Designing a minibinder against the thiamine biosynthesis protein ThiJ

Target, ThiJ: MRVLMPVPDRDFDVTEVAVPWRLLTDSGHDVVFATERAGTTPAADPRLLTGVLFGQLGAAREPRRFYDELTRSKEFAATAGWAEVDPDGFDGLILPGGHAPGMRQYLGSEVLRGQVARLWDRGIPVGAICHGVLVLARTRDAATGRSVLAERRTTCLPKYMERSAYLTTAWRLGRYYRTYPAYVEDEVRAALDDPGSLFQRGPRVLTARGTANDDTHAFVVRDRNYVSARWPGDAYLFARRFLGLLDASAGPEG

Starting binder: MDFSDLRGMSRDEKLEELRRAVEAAESVRSIVEIVLLFAAFNESDDEEFQRAILAILRDVFERRFQ

In silico complex, binder last:
């Protein structure tokens, strides 16, 4: 199956891209990366790759190894363009996140949201993680004029995590980890008809990240064809749940 | 450290608890975890309060980790 993964030119979270890419590829699926302009070689947020605060916030060793492999793959060099992808040519969509200012290119793109709206309307598997949920929150349903998430159960980057990244880094980095003035959780909740029943923040997590063999602290929300997750610590479970949707795709828009 | 009682505290009491916990922390990882817990139990967006939190953290980081 072919899965579209739009990314910004820079600053995506390495774990949220590399882990789904590795797991989908190992399962025999094709990942098609898309940048604003085709053929752009994207790059992860370097601070989320190696860490910011004495090694904190950085990717674990295994996701870093996956990213090293990813940077040598043909699909990462031969990206499609957001405006030129054919929404009917894909069997799934993954929307990764990231904190840094380069994410605004991707999170704020009306061109990308137009393509995402068409993919969403086909009822194919969609996964969104962290800041990537903002792409869906900002995508409007043509029939209702509301967010495509308006009636969906969802999670996203929790406010306490986003605030903590800012509070612990601002003494050196200023507002670098404040991608927008509003927090992701606040904006996502505002897009829902009833956030009290629809938004699921998940259990509190500190620094423990999931691995291929340990999802004790991971959290994923599923609503029909849609799965969402919070942060890089959820990435393995997120990818497995998305794979489950691909494998269960018995009927198109059915 | 346990921030579950923050809801009943004044602003100054919350800031004192935060400083006490961060000052006692033995590692950067522990400070990150303390801040995660503090943020999870205190969702206020008040700018003055947020600046006070940042001032505590800046002071601790600059003194201990330069």
């Amino acid at each position: 199956m072919r899965v579209l993964m739009p990314v910004p030119d820079r600053d995506f979270d390495v774990t949220e891209v590399a882990v789904p890419w590795r797991l989908l590829t190992d399962s025999g699926h094709d990942v098609v990366f898309a940048t604003e302009r085709a053929g752009t070689t994207p790059a992860a947020d370097p601070r989320l790759l190696t860490g910011v605060l004495f090694g904190q916030l950085g990717a674990a060793r295994e996701p870093r190894r996956f990213y090293d492999e990813l940077t040598r793959s043909k699909e990462f060099a031969a990206t499609a363009g957001w405006a030129e992808v054919d929404p009917d040519g894909f069997d799934g969509l993954i929307l990764p996140g990231g904190h840094a200012p380069g994410m605004r290119q991707y999170l704020g793109s009306e061109v990308l949201r137009g393509q995402v709206a068409r993919l969403w309307d086909r009822g194919i598997p969609v996964g969104a993680i962290c800041h990537g949920v903002l792409v869906l929150a900002r995508t409007r349903d043509a029939a209702t004029g509301r967010s495509v998430l308006a009636e969906r159960r969802t999670t996203c980057l929790p406010k306490y995590m986003e605030r903590s990244a800012y509070l612990t880094t601002a003494w050196r980095l200023g507002r670098y980890y404040r991608t927008y003035p509003a927090y992701v959780e606040d904006e996502v909740r505002a897009a829902l008809d009833d956030p009290g029943s629809l938004f699921q923040r998940g259990p509190r997590v500190l620094t423990a990240r999931g691995t291929a063999n340990d999802d004790t602290h991971a959290f994923v929300v599923r609503d029909r064809n849609y799965v969402s997750a919070r942060w890089p610590g959820d990435a393995y479970l997120f990818a497995r749940r998305f794979l489950g949707l691909l494998d269960a795709s018995a009927g198109p828009e059915g | 450290m346990d921030f579950s009682d923050l809801r009943g505290m004044s602003r100054d009491e919350k800031l004192e608890e935060l400083r006490r916990a961060v000052e006692a922390a033995e590692s950067v990882r522990s400070i990150v975890e303390i801040v995660l817990l503090f943020a999870a139990f205190n969702e206020s967006d008040d700018e003055e309060f947020q600046r006070a939190i940042l001032a505590i953290l800046r002071d601790v980081f600059e003194r201990r980790f330069q």

Every structure and effect on binding described here is a computed estimate, and none was measured.

Trial 1. The first swaps were Arg29Lys + Leu36Ile + Ala40Ser, and the predicted outcome was essentially no change in affinity. In the binder's second helix, Ser40 added a hydrogen bond to target Arg204, but Lys29 lost the arginine's bond to target Thr207, and Ile36 no longer reached target Met161. Gains and losses may have cancelled. The starting design remained the running best.

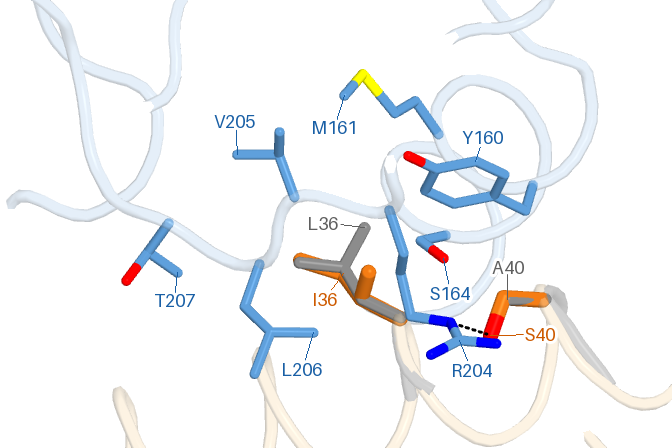
Leu36Ile and Ala40Ser near target Tyr160, Met161, Ser164, Arg204 and Leu206, with old side chains gray, new ones orange and target residues blue. The close-ups each come from a single predicted structure, whose polar contacts are dashed; the description keeps to bonds found in a majority of the models.

Trial 2. For the Arg29Glu + Glu33Ser + Phe41Thr + Ser44Phe variant, predicted affinity declined sharply. Binder positions 29 and 33 both lost their hydrogen bonds to target Thr207, and the small Thr41 only grazed target Arg204, against which the phenylalanine had rested. In the following loop, Phe44 packed against target Arg163 and Leu167, apparently too little compensation for the weakened second helix.

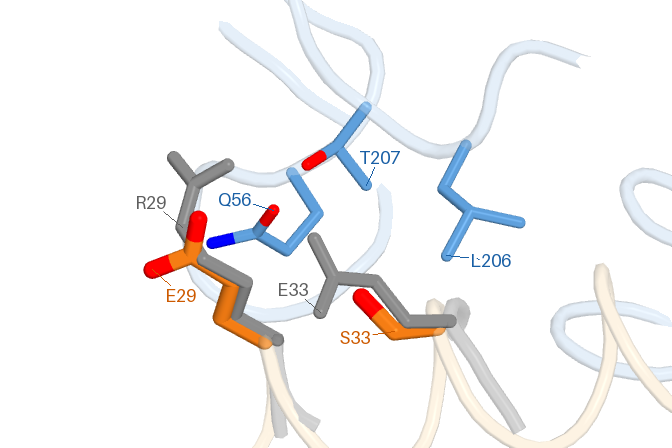
Glu33Ser and Arg29Glu beside target Gln56, Leu206 and Thr207.

Trial 3. The Glu33Ile + Leu37Tyr + Phe61Tyr + Glu62Asp variant was severely impaired in modelled binding. It could not be placed reliably on the target, so its contacts are unknown. Isoleucine cannot make the side-chain hydrogen bond that binder Glu33 made to target Thr207, and tyrosine might have crowded binder position 37 beside target Arg204 and Leu206, but neither explanation was tested alone.

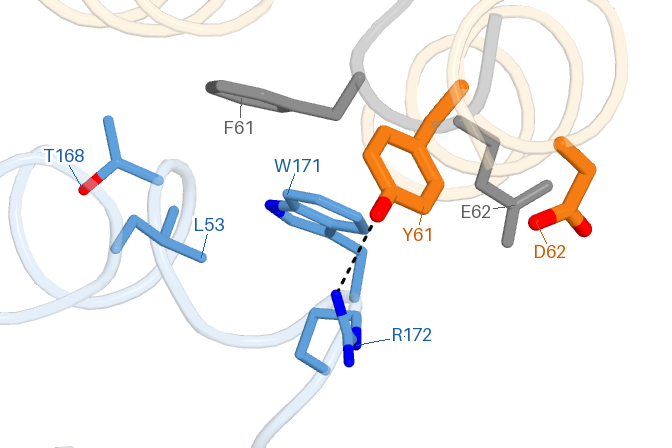
Phe61Tyr and Glu62Asp with target Leu53, Thr168, Trp171 and Arg172.

Trial 4. The binder with Leu57Thr + Arg58Gln was predicted to underperform the running best by a wide margin. In the third helix, Thr57 replaced the leucine's packing against target Leu167 with a hydrogen bond to that residue's backbone, while Gln58 still lay against target Trp171. A polar bond was probably a poor trade for hydrophobic contact, and the indole may also prefer a cationic neighbour.

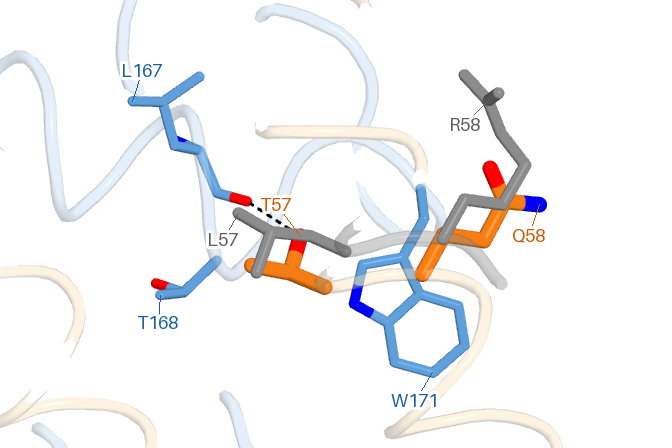
Arg58Gln and Leu57Thr next to target Leu167, Thr168 and Trp171.

Trial 5. According to the structural model, Phe41Tyr + Ser44Asp + Phe65Trp increased binding to the target. Binder Tyr41 kept the ring against target Arg204 and added a hydrogen bond to it. Asp44 preserved a backbone-mediated bond to target Arg163, and Trp65 took over the packing on target Phe54. The new hydroxyl and an acid near the arginine are both plausible contributors. This design became the running best.

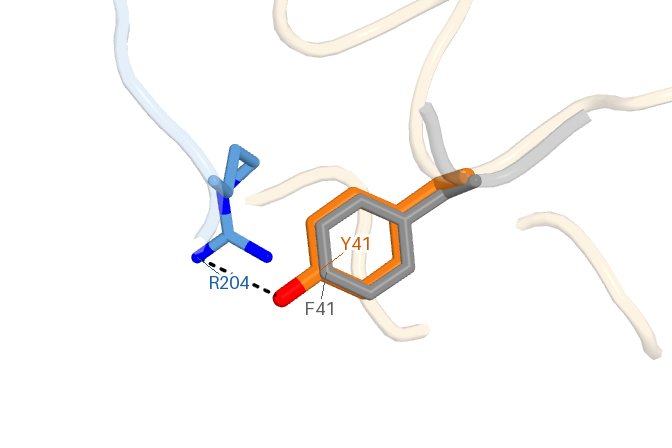
Phe41Tyr alongside target Arg204.

Trial 6. With Arg29Lys + Glu43Asp + Asp44Thr + Phe61Leu installed, the design was expected to be an inferior binder. Lys29 again missed target Thr207, and Leu61 held target Trp171 but lost target Leu53, which the phenyl ring had also reached. In the binder's loop, Asp43 paired with target Arg163 where the glutamate had paired with Arg201, and Thr44 kept the backbone-mediated bond. The lost contacts at 29 and 61 seem the likelier causes.

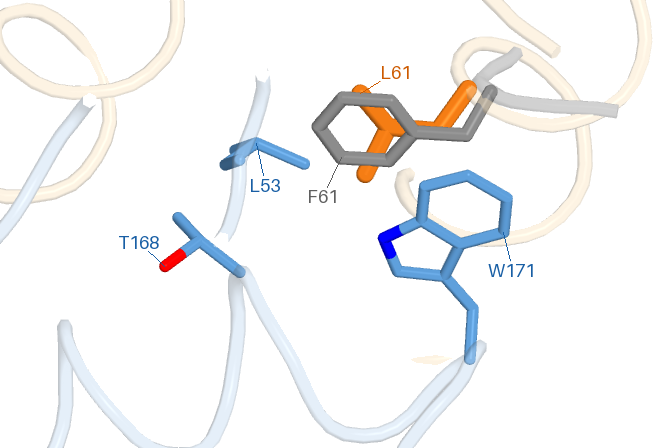
Phe61Leu among target Leu53, Thr168 and Trp171.

Trial 7. Next came Tyr41Val + Asn42Lys + Phe61Asp + Glu62Asp, with a large predicted loss of affinity. No dependable binding arrangement emerged, leaving only the chemistry to go on. Valine removed the binder's ring and hydroxyl from target Arg204, Lys42 brought positive charge to a loop facing target Arg163, and Asp61 put a carboxylate where a ring had bridged target Leu53 and Trp171. Any of these could have been costly.

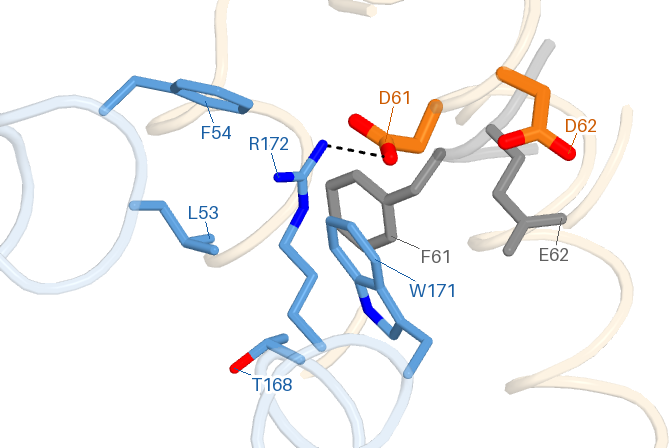
Phe61Asp and Glu62Asp with target Leu53, Phe54, Thr168, Trp171 and Arg172.

Trial 8. For the Gln50Ser + Arg58Leu variant, computed affinity fell steeply. Binder Gln50, in the third helix, had hydrogen-bonded to target Arg163 and Tyr183, and serine was apparently too short to do so. Leu58 still touched target Trp171, although binder Glu62 no longer did. The lost polar bonds offer a ready explanation, but the arginine's removal may have mattered too.

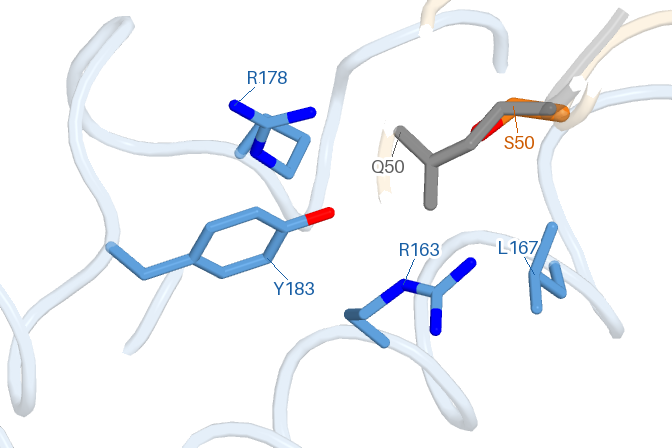
Gln50Ser facing target Arg163, Leu167, Arg178 and Tyr183.

Trial 9. In predicted binding, the Asp45Leu + Ile53Leu + Arg58Met + Trp65Tyr variant was badly impaired. The binder's new residues at 53, 58 and 65 kept their respective target partners, Leu167, Trp171 and Phe54. In the loop, Leu45 gave up the salt bridge to target Lys159, and relief from the like charge of target Asp186 presumably did not make up for it. The charge at binder position 58 was also gone again.

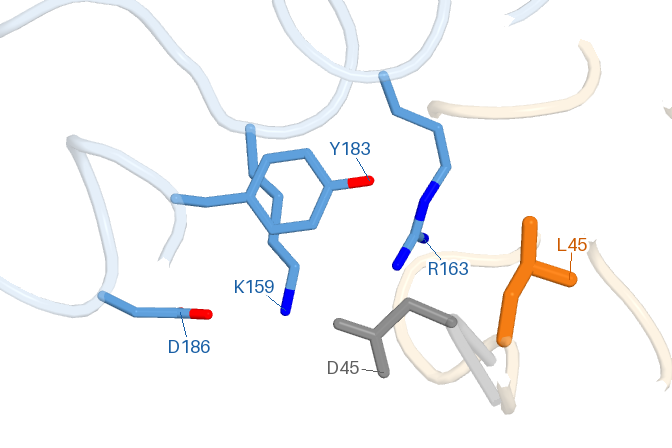
Asp45Leu near target Lys159, Arg163, Tyr183 and Asp186.

Trial 10. The binder with Leu36Met + Ala39Trp + Glu43Trp + Gln66Met was computed to fall far short of the running best. Its position on the target was uncertain. Binder Leu36 had nestled among target Tyr160, Met161, Ser164 and Leu206, with binder Ala39 close against Tyr160, so a tryptophan at 39 may simply not have fitted. Trp43 also removed the acid that had paired with target Arg201.

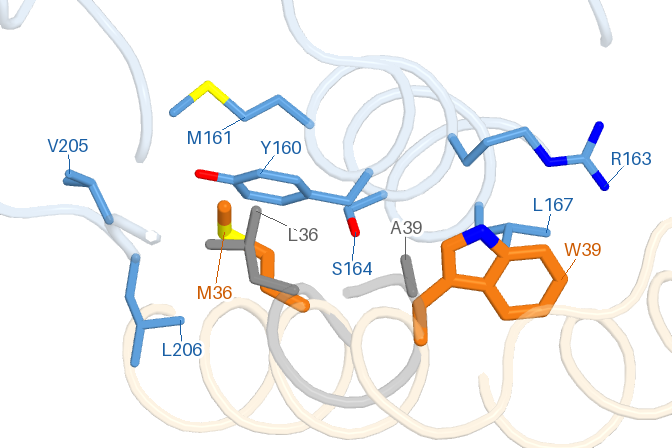
Leu36Met and Ala39Trp with target Tyr160, Met161, Arg163, Ser164, Leu167 and Leu206.

Trial 11. In the model, Ala39Gln + Ala40Ser strengthened binding to the target. Binder Gln39 kept the contact with target Tyr160 and extended to Arg163 and Leu167, while Ser40 hydrogen-bonded to target Arg204, as in trial 1. Binder Asp45 also regained a salt bridge to target Arg163. A slender polar chain and a small hydroxyl seem to suit this arginine-lined surface, though their shares cannot be separated. Both swaps were carried into the new running best.

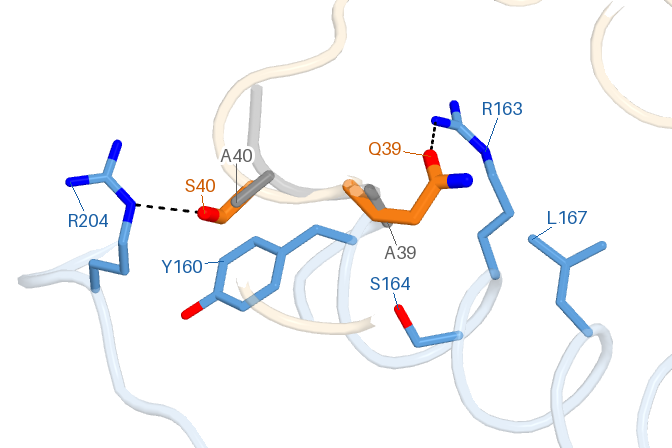
Ala39Gln and Ala40Ser against target Tyr160, Arg163, Ser164, Leu167 and Arg204.

Trial 12. With Glu33Asp + Leu36Val + Phe61Trp installed, the design was predicted to be a far poorer binder. Asp33 kept the hydrogen bond to target Thr207, but the shorter Val36 lost target Met161 and Ser164. Trp61, despite its size, retained target Trp171 while losing Leu53 and Thr168. Poorer fit at both hydrophobic sites is the likeliest reading.

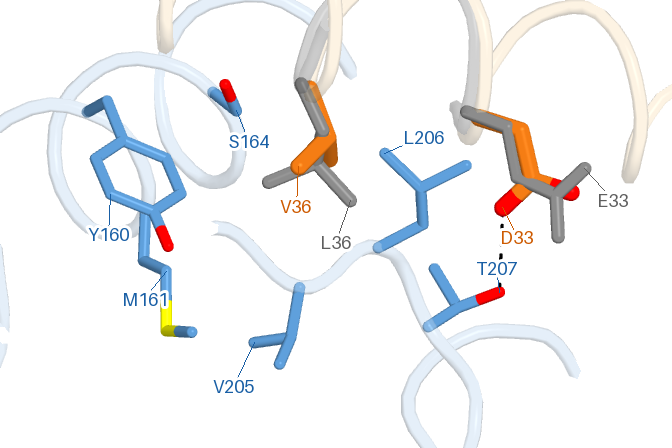
Leu36Val and Glu33Asp beside target Tyr160, Met161, Ser164, Leu206 and Thr207.

Trial 13. The swaps Arg29Asn + Leu36Ile + Leu54Asn + Leu57Val gave a predicted loss of affinity. Asn29 lacked the bond to target Thr207, and Ile36 again missed target Met161. In the binder's third helix, Asn54 lost target Ala170 and Val57 only brushed target Leu167. Similar losses at 29 and 36 were tolerated in trial 1, albeit alongside a newly added Ser40, so the thinner third-helix packing may have tipped the balance.

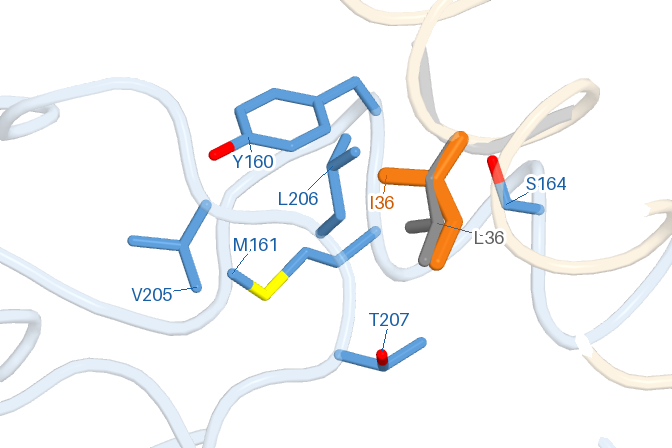
Leu36Ile among target Tyr160, Met161, Ser164, Val205, Leu206 and Thr207.

Trial 14. For the Leu36Phe + Phe61Tyr variant, modelled affinity declined. Binder Phe36 reached target Leu57 and Thr207 but left Tyr160, and binder Glu33 lost its packing on target Leu206. Tyr61 kept target Leu53 and Trp171 but not Thr168. The larger side chains apparently shifted the packing without tightening it.

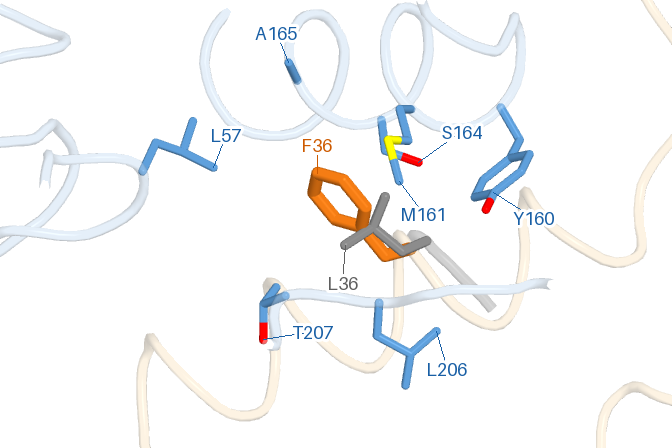
Leu36Phe with target Leu57, Tyr160, Met161, Ser164, Leu206 and Thr207.

Trial 15. The Leu37Gln + Phe61Leu variant was impaired in predicted binding. Binder Gln37 made only glancing contact with target Leu206, which the leucine had packed against. Leu61 behaved much as in trial 6, holding target Trp171 but losing Leu53 and, here, Thr168. Both swaps reduced nonpolar contact, and either could account for the decline.

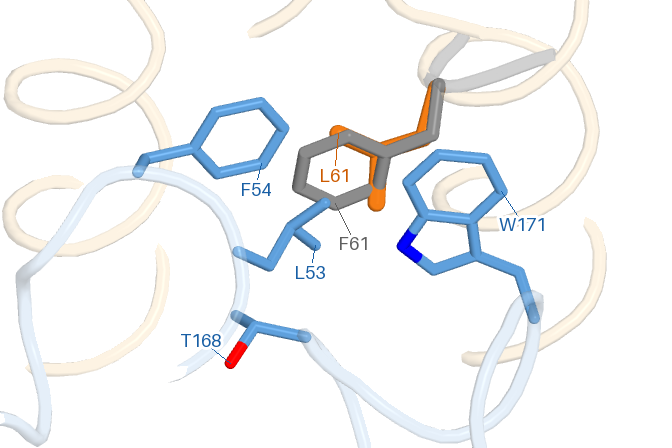
Phe61Leu near target Leu53, Phe54, Thr168 and Trp171.

Trial 16. The binder with Glu16Ala + Asp44Thr + Gln50Glu + Ile53Gln was predicted to outbind the running best. Where the glutamine had by now merely rested on target Arg163, binder Glu50 formed salt bridges to target Arg163 and Arg178, hydrogen-bonded to Tyr183 and packed against Tyr166. Binder Gln53 kept the contact with target Leu167, Thr44 grazed target Arg163, and position 16 in the first helix had no lasting target contact before or after. A carboxylate between arginines is the most persuasive explanation, although it was not tested alone. These swaps were kept.

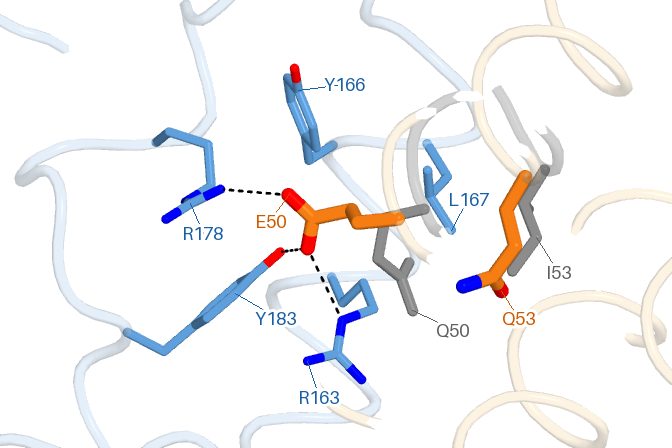
Gln50Glu and Ile53Gln with target Arg163, Tyr166, Leu167, Arg178 and Tyr183.

The best design overall came from trial 16 and carried the swaps of trials 5 and 11, with position 44 ending as threonine. It was predicted to bind far better than the starting design, with a confidently modelled interface.

Final binder: MDFSDLRGMSRDEKLAELRRAVEAAESVRSIVEIVLLFQSYNETDDEEFERAQLAILRDVFERRWQ

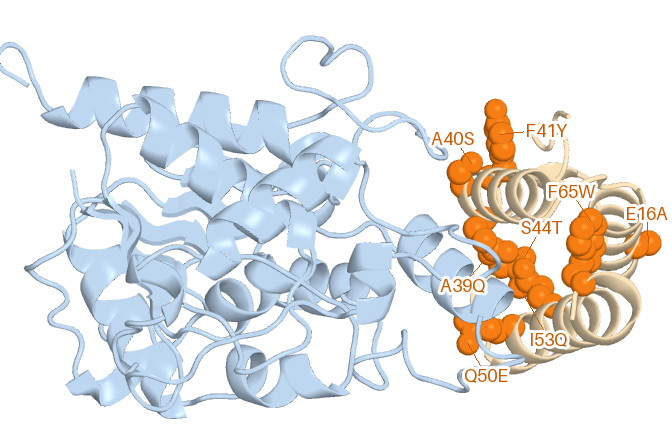
The whole final complex, with the target pale blue, the binder pale orange and side chains that differ from the start shown as orange spheres.

For this target, the predictions favored a snug hydrophobic core on the binder's second and third helices, bordered by polar and acidic groups. Since swaps always came in groups, each preference is an inference. In the core, they favored leucine at binder position 36 among target Tyr160, Met161, Ser164 and Leu206, leucine at 37 against target Leu206, and leucines at 54 and 57 beside Val35 on target Leu167. Binder Phe61 bridged target Leu53, Thr168 and Trp171, and every variant that replaced it, or the nearby Arg58, fared worse. Binder Val28 and Val32 also packed against the target but were never varied.

At the border, the predictions favored binder Arg29 and Glu33 for hydrogen bonds to target Thr207, and Ser40 with an aromatic residue at 41 against target Arg204. Around target Arg163 they favored the slender binder Gln39, with acids at 45 and 50 that also paired with target Lys159 and Arg178, respectively. They argued against shrinking or enlarging the core side chains, making the core leucines or Phe61 polar, putting a bulky ring at 39, and stripping the polar groups that reach the target's basic residues.